The target was the Suppressor of fused-like domain-containing protein from Bacillaceae, possibly just one domain of it.

Target sequence: MWPFKKRQKVSGSGAPVYKYESKETKFEGVRDYDFEAKEKFEHHIETYIGKINGVFHEIVSNLVHLDVYHVAPTPEKPFHTLVTHGMSDLAMDVPPGAEDWRFAELVCFLPKEYDISDDAFQDDRNYWPIGNLKFLARFPHEYNTWLAYGHTLQNGNPIQPFTSGTKLCASLLIPPTIVDGKFFSLKVRDDKNIFIYNVMPIYKEEMDYKMEHGVDNLCERFDLFGVNDIYNLNRMNTCK

Starting nanobody, numbered sequentially rather than by an antibody scheme: EVQLVESGGGLVQAGGSLRLSCVASGIGARLNSMAWYRQPPGNERDWVATIMYRRIFYADSVKGRFTVSRDNAKNTLYLQMNSLEPEDTATYYCWDLSEVIWGQGTLVTVSS

All structures and binding effects here were computed, not measured.

The first variant changed F to L at position 57, in the binder's CDR2, where the phenylalanine rested against the target's F184. The prediction was a roughly neutral change, so the starting design remained the incumbent. Leucine still reached F184, although the binder's R55 lost its hydrogen bonds to the target backbone at T177 and V179. A hydrophobic side chain seemed to be enough here, even without a ring.

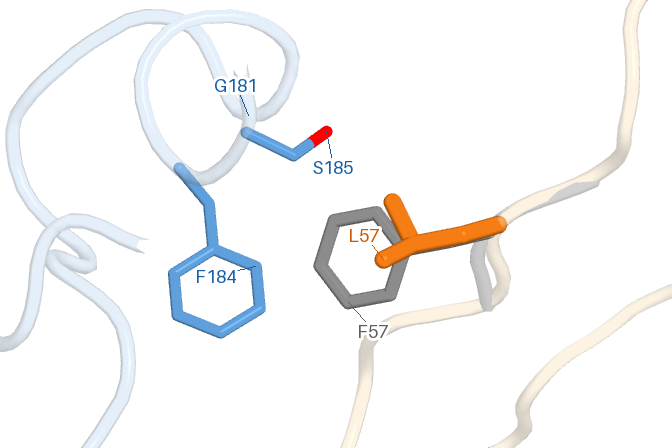
F to L at position 57, with the old side chain in gray, the new one in orange, and target residues G181, F184 and S185 in blue. In every panel, a dashed line is a polar contact in that particular model; the discussion ignores those that don't recur across predictions.

Next came Y to Q at position 53, also in CDR2. The tyrosine lay along a target helix, touching D216, C219, E220 and D223 and hydrogen bonding to D223. With this change, the binder was predicted to bind far less readily. No reliable pose emerged. Glutamine can form hydrogen bonds, but it probably could not replace the broad face of the ring.

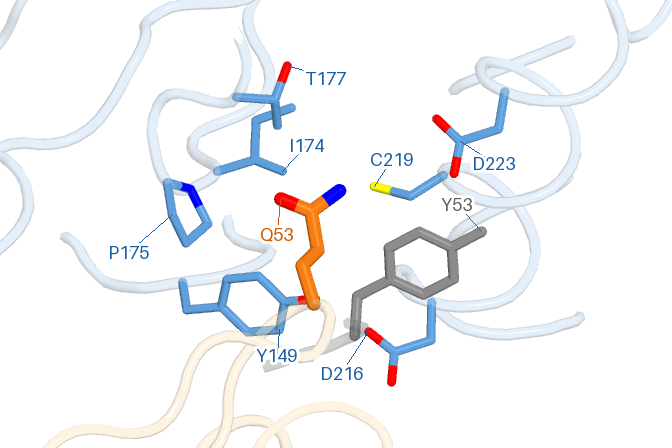
Y to Q at position 53, shown with target residues including Y149, D216, C219 and D223.

Another variant changed Y to R at position 53, replacing the same ring on that acidic helix. In this binder, arginine sharply reduced predicted binding, and the tyrosine stayed. The complex could not be modelled with confidence. A positive charge might look like a natural partner for D216, E220 and D223, but shape apparently mattered more.

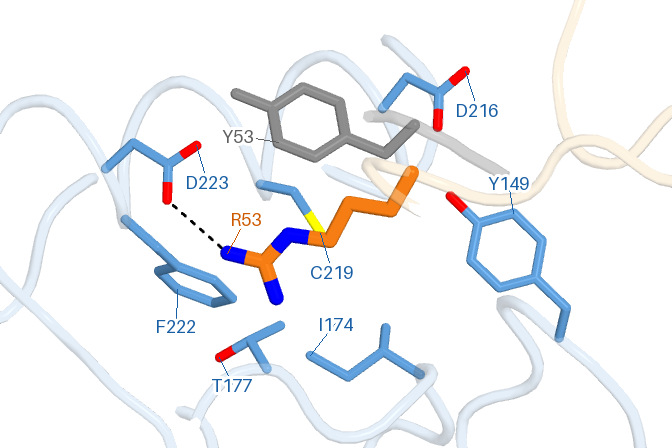
Y to R at position 53, shown with target residues including D216, C219, F222 and D223.

In CDR1, R to N at position 30 replaced an arginine that leaned on the target's H213 and hydrogen bonded to the backbone of E212 and H213. The result was computed to be a much worse binder. There was no trustworthy pose to inspect, but asparagine may simply have been too short to reach those backbone groups.

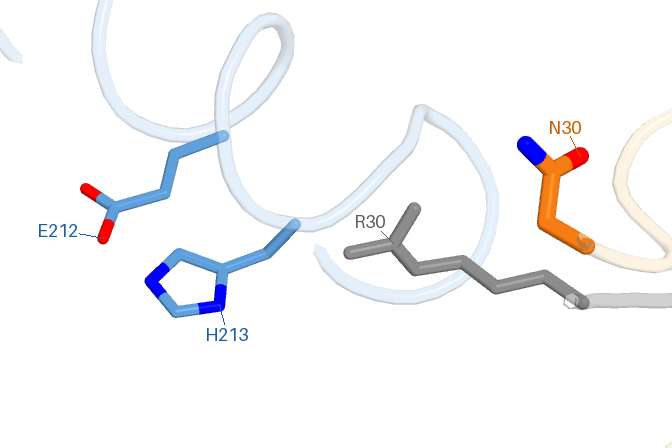
R to N at position 30, beside the target's E212 and H213.

In CDR3, L to V at position 97 shortened a side chain that sat against the target's W101 and W146. The binder was now expected to engage its target far less readily. Its placement was uncertain, but valine branches close to the backbone and plausibly fell short of the tryptophans.

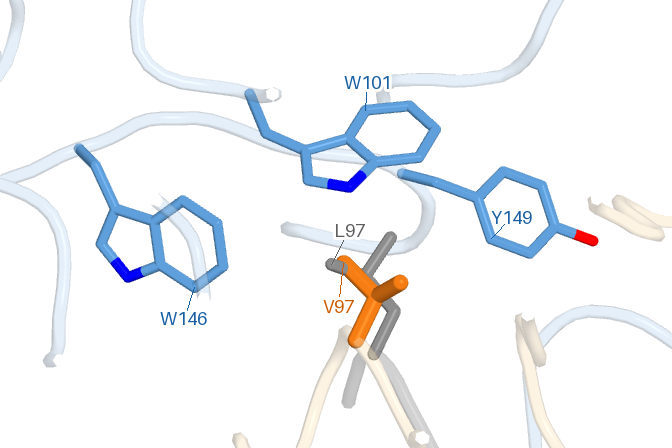
L to V at position 97, with the target's W101, W146 and Y149.

Back in CDR1, S to L at position 33 altered a small residue lying against the target's Y149. This change cut predicted binding severely. No dependable pose was found, and one likely explanation was a lack of room for leucine beside the tyrosine ring.

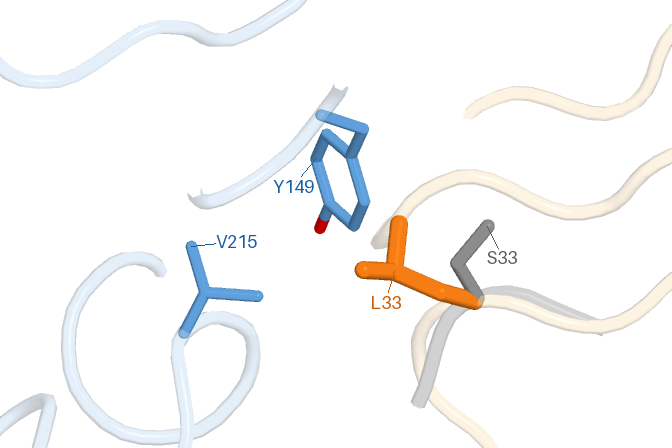
S to L at position 33, with the variant laid onto the earlier design's pose near the target's Y149 and V215.

The change of W to D at position 95 replaced a CDR3 tryptophan that covered G97, A98 and W101 in a target loop. The prediction was a far worse binder, leaving the starting design as the incumbent. The variant had no convincing placement on the target. Aspartate probably gave up a wide packing surface while bringing a charge to a largely nonpolar patch.

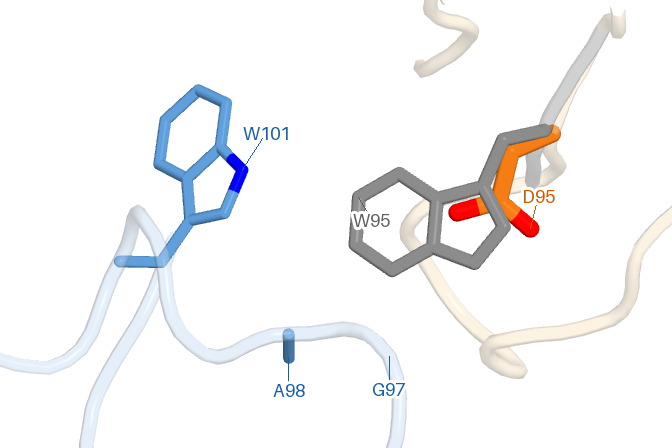
W to D at position 95, with the variant laid onto the earlier design's pose near the target's G97, A98 and W101.

Then came N to R at position 32, in CDR1, where the asparagine only grazed the target's G214, V215 and D216. The modelled binder bound less readily, and the change was dropped. Arginine reached the target's S13, touching it and hydrogen bonding to its backbone, while the binder's L97 lost contact with the target's W146. Accommodating the long side chain may have disturbed more useful packing elsewhere.

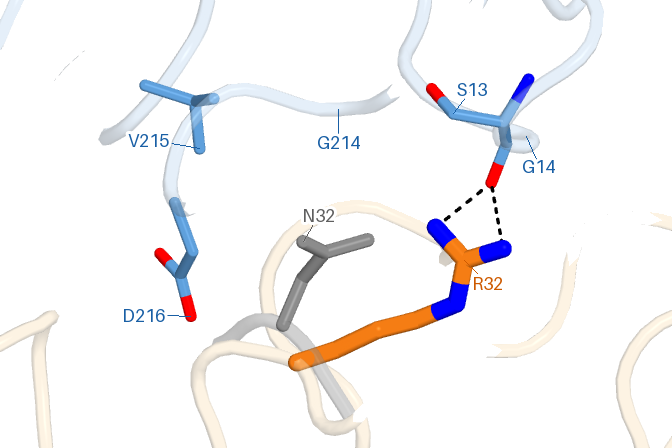
N to R at position 32, with the target's S13, G14, G214, V215 and D216.

The next variant changed L to M at position 97, the CDR3 leucine that touched the target's W101 and W146. In this binder, methionine boosted predicted binding, and the variant became the incumbent. M97 lay against W101 but no longer W146, so the contacts alone did not explain the gain. Taken with the valine result, it suggested that reach and flexibility suited this aromatic patch.

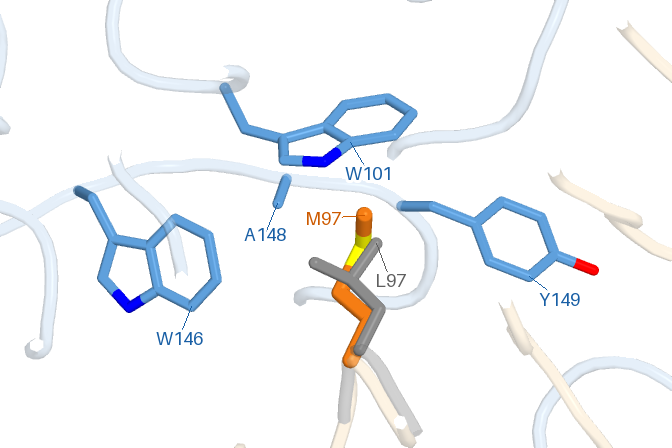
L to M at position 97, with the target's W101, W146, A148 and Y149.

On that background came N to D at position 32. In the incumbent, this asparagine sat against the target's V215 and D216 and hydrogen bonded to the backbone of D216. The change was computed to be about neutral and was not kept. Aspartate touched G214, V215 and D216 and bonded to the backbone of V215. Elsewhere, the binder's W95 gained a hydrogen bond to the target backbone at G97, and its V100 also met G97. Repulsion from the nearby negative charge of D216 may have cancelled these gains.

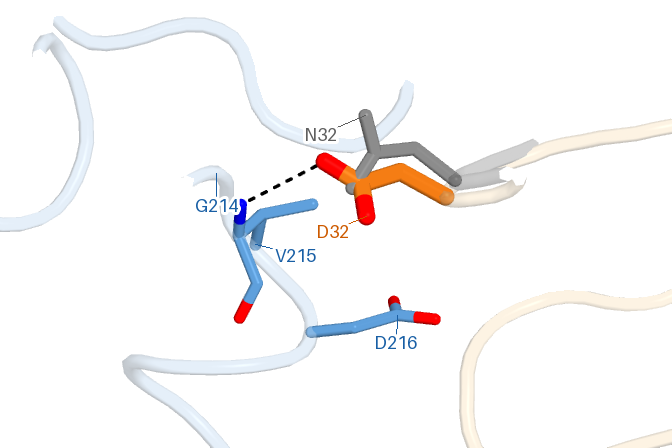
N to D at position 32, with the old binder laid onto the new pose near the target's G214, V215 and D216.

In CDR2, R to W at position 55 replaced an arginine that hydrogen bonded to the target backbone at P176 and V179. The binder was now predicted to bind more readily, and W55 joined M97 in the incumbent. Tryptophan spread across the target's Y149, I174, P175, T177 and C219. Covering this mostly nonpolar surface probably outweighed losing the arginine's bonds, along with the binder N32's contact with V215 and its bond to the D216 backbone.

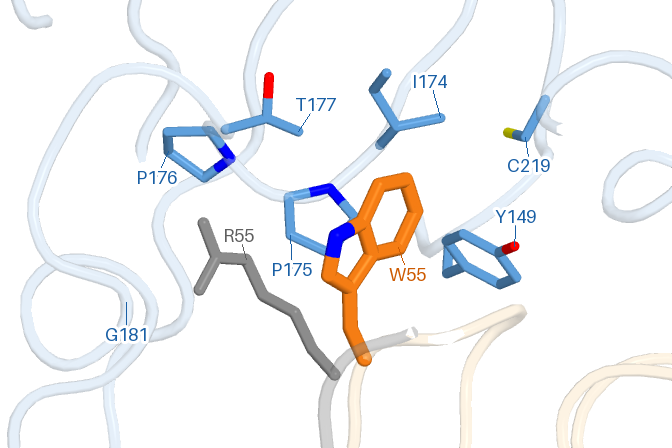
R to W at position 55, with target residues including Y149, I174, P175, T177 and C219.

A further variant changed Y to L at position 53. The tyrosine still lay along the target's D216, C219, E220 and D223, with a hydrogen bond to D223 and another from its own backbone to D216. Leucine greatly reduced predicted binding and was not carried forward. It touched Y149, D216 and C219, but lost the hydrogen bonds and no longer reached E220 or D223. The binder's W55 also came away from Y149 and C219. Together with glutamine and arginine, this suggested that the site needed both the ring and its polar tip.

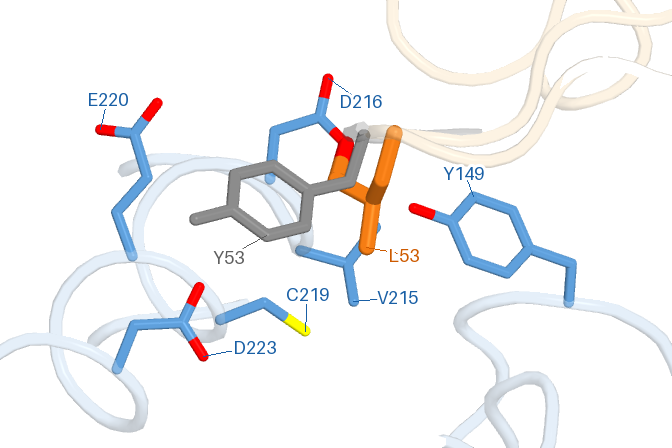
Y to L at position 53, with target residues including Y149, D216, C219, E220 and D223.

The change of W to Y at position 55 put a different aromatic where tryptophan had spanned the target's Y149, I174, P175, T177 and C219. The prediction was a much worse binder, so tryptophan stayed. Tyrosine touched only T177, and the binder's M97 traded the target's W146, which it had reached in the incumbent, for Y149. The smaller ring apparently could neither cover the patch as tryptophan had nor bond to the backbone as arginine had.

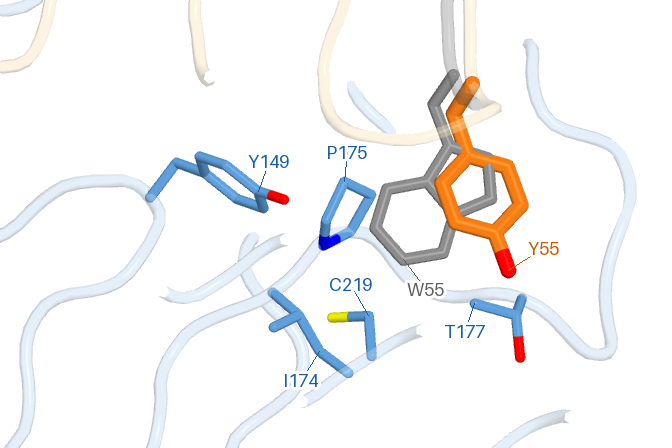
W to Y at position 55, with the target's Y149, I174, P175, T177 and C219.

In CDR1, S to G at position 33 removed the side chain that rested on the target's Y149. The binder was expected to bind more readily, and G33 was carried into the incumbent. Glycine only brushed Y149 and D216, but its neighbors gained contacts: R30 met the target's G214, and N32 touched V215 and hydrogen bonded to its backbone. Meanwhile, the binder's W55 lost the target's Y149, and M97 lost W146. Less bulk or more backbone freedom may have let CDR1 settle closer, which would also fit the leucine result at this position.

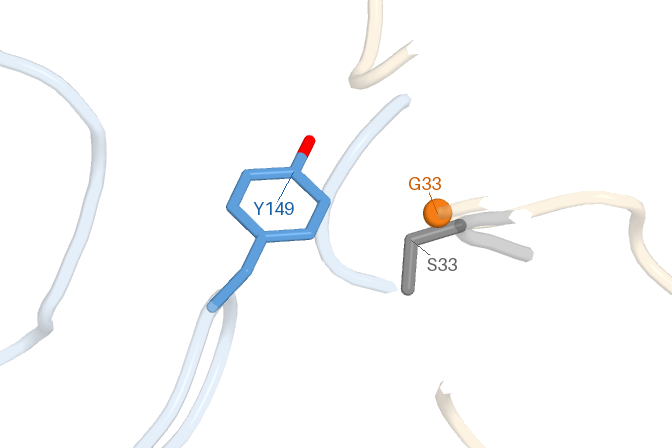
S to G at position 33, beside the target's Y149.

In CDR2, R to K at position 54 replaced an arginine that formed a salt bridge with the target's D223. In this binder, lysine left predicted binding about the same, and the incumbent kept its arginine. Lysine made the same salt bridge, suggesting that either positive side chain could serve.

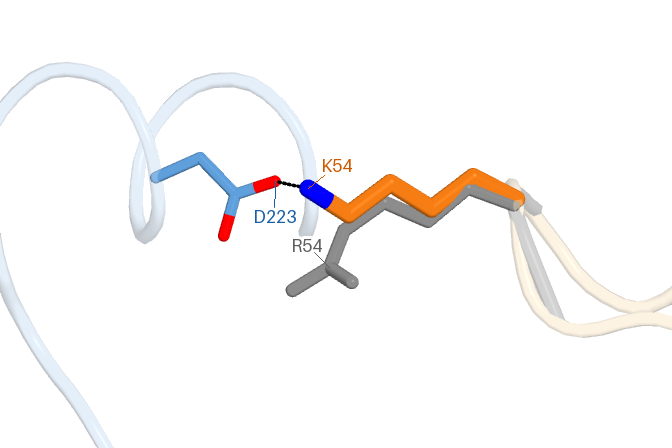
R to K at position 54, beside the target's D223.

The best design overall combined S to G at position 33, R to W at position 55 and L to M at position 97. It was predicted to bind far better than the starting nanobody, and its interface was modelled with confidence.

Final sequence: EVQLVESGGGLVQAGGSLRLSCVASGIGARLNGMAWYRQPPGNERDWVATIMYRWIFYADSVKGRFTVSRDNAKNTLYLQMNSLEPEDTATYYCWDMSEVIWGQGTLVTVSS

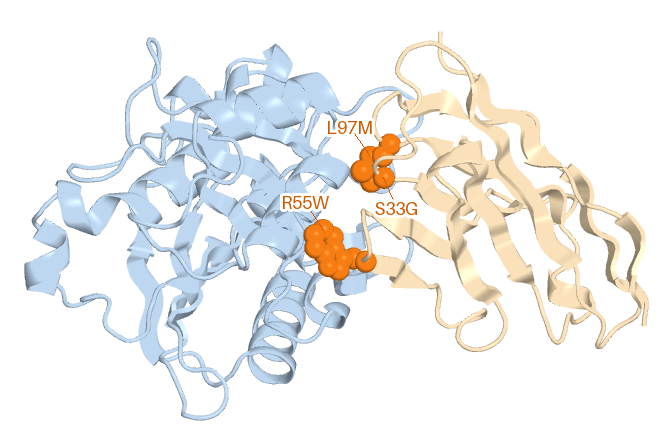
The whole final complex, with the target in pale blue, the binder in pale orange, and the side chains that differ from the start as orange spheres.

Against this target, the predictions favored large aromatics at the heart of the binder's interface: Y53 along the helix from D216 to D223, W55 over the patch around I174 and P175, and W95 on the loop bearing G97 and W101. They also favored a long, flexible methionine at binder position 97 beside the target's W101, an arginine at 30 reaching the target backbone near E212, and glycine at 33, where space appeared tight. Other binder positions were more forgiving, accepting R or K at 54, F or L at 57, and N or D at 32. The changes to avoid, by these predictions, were added bulk at 32 or 33, shorter side chains at 30 or 97, a smaller ring at 55, and loss of the aromatic at 53 or 95.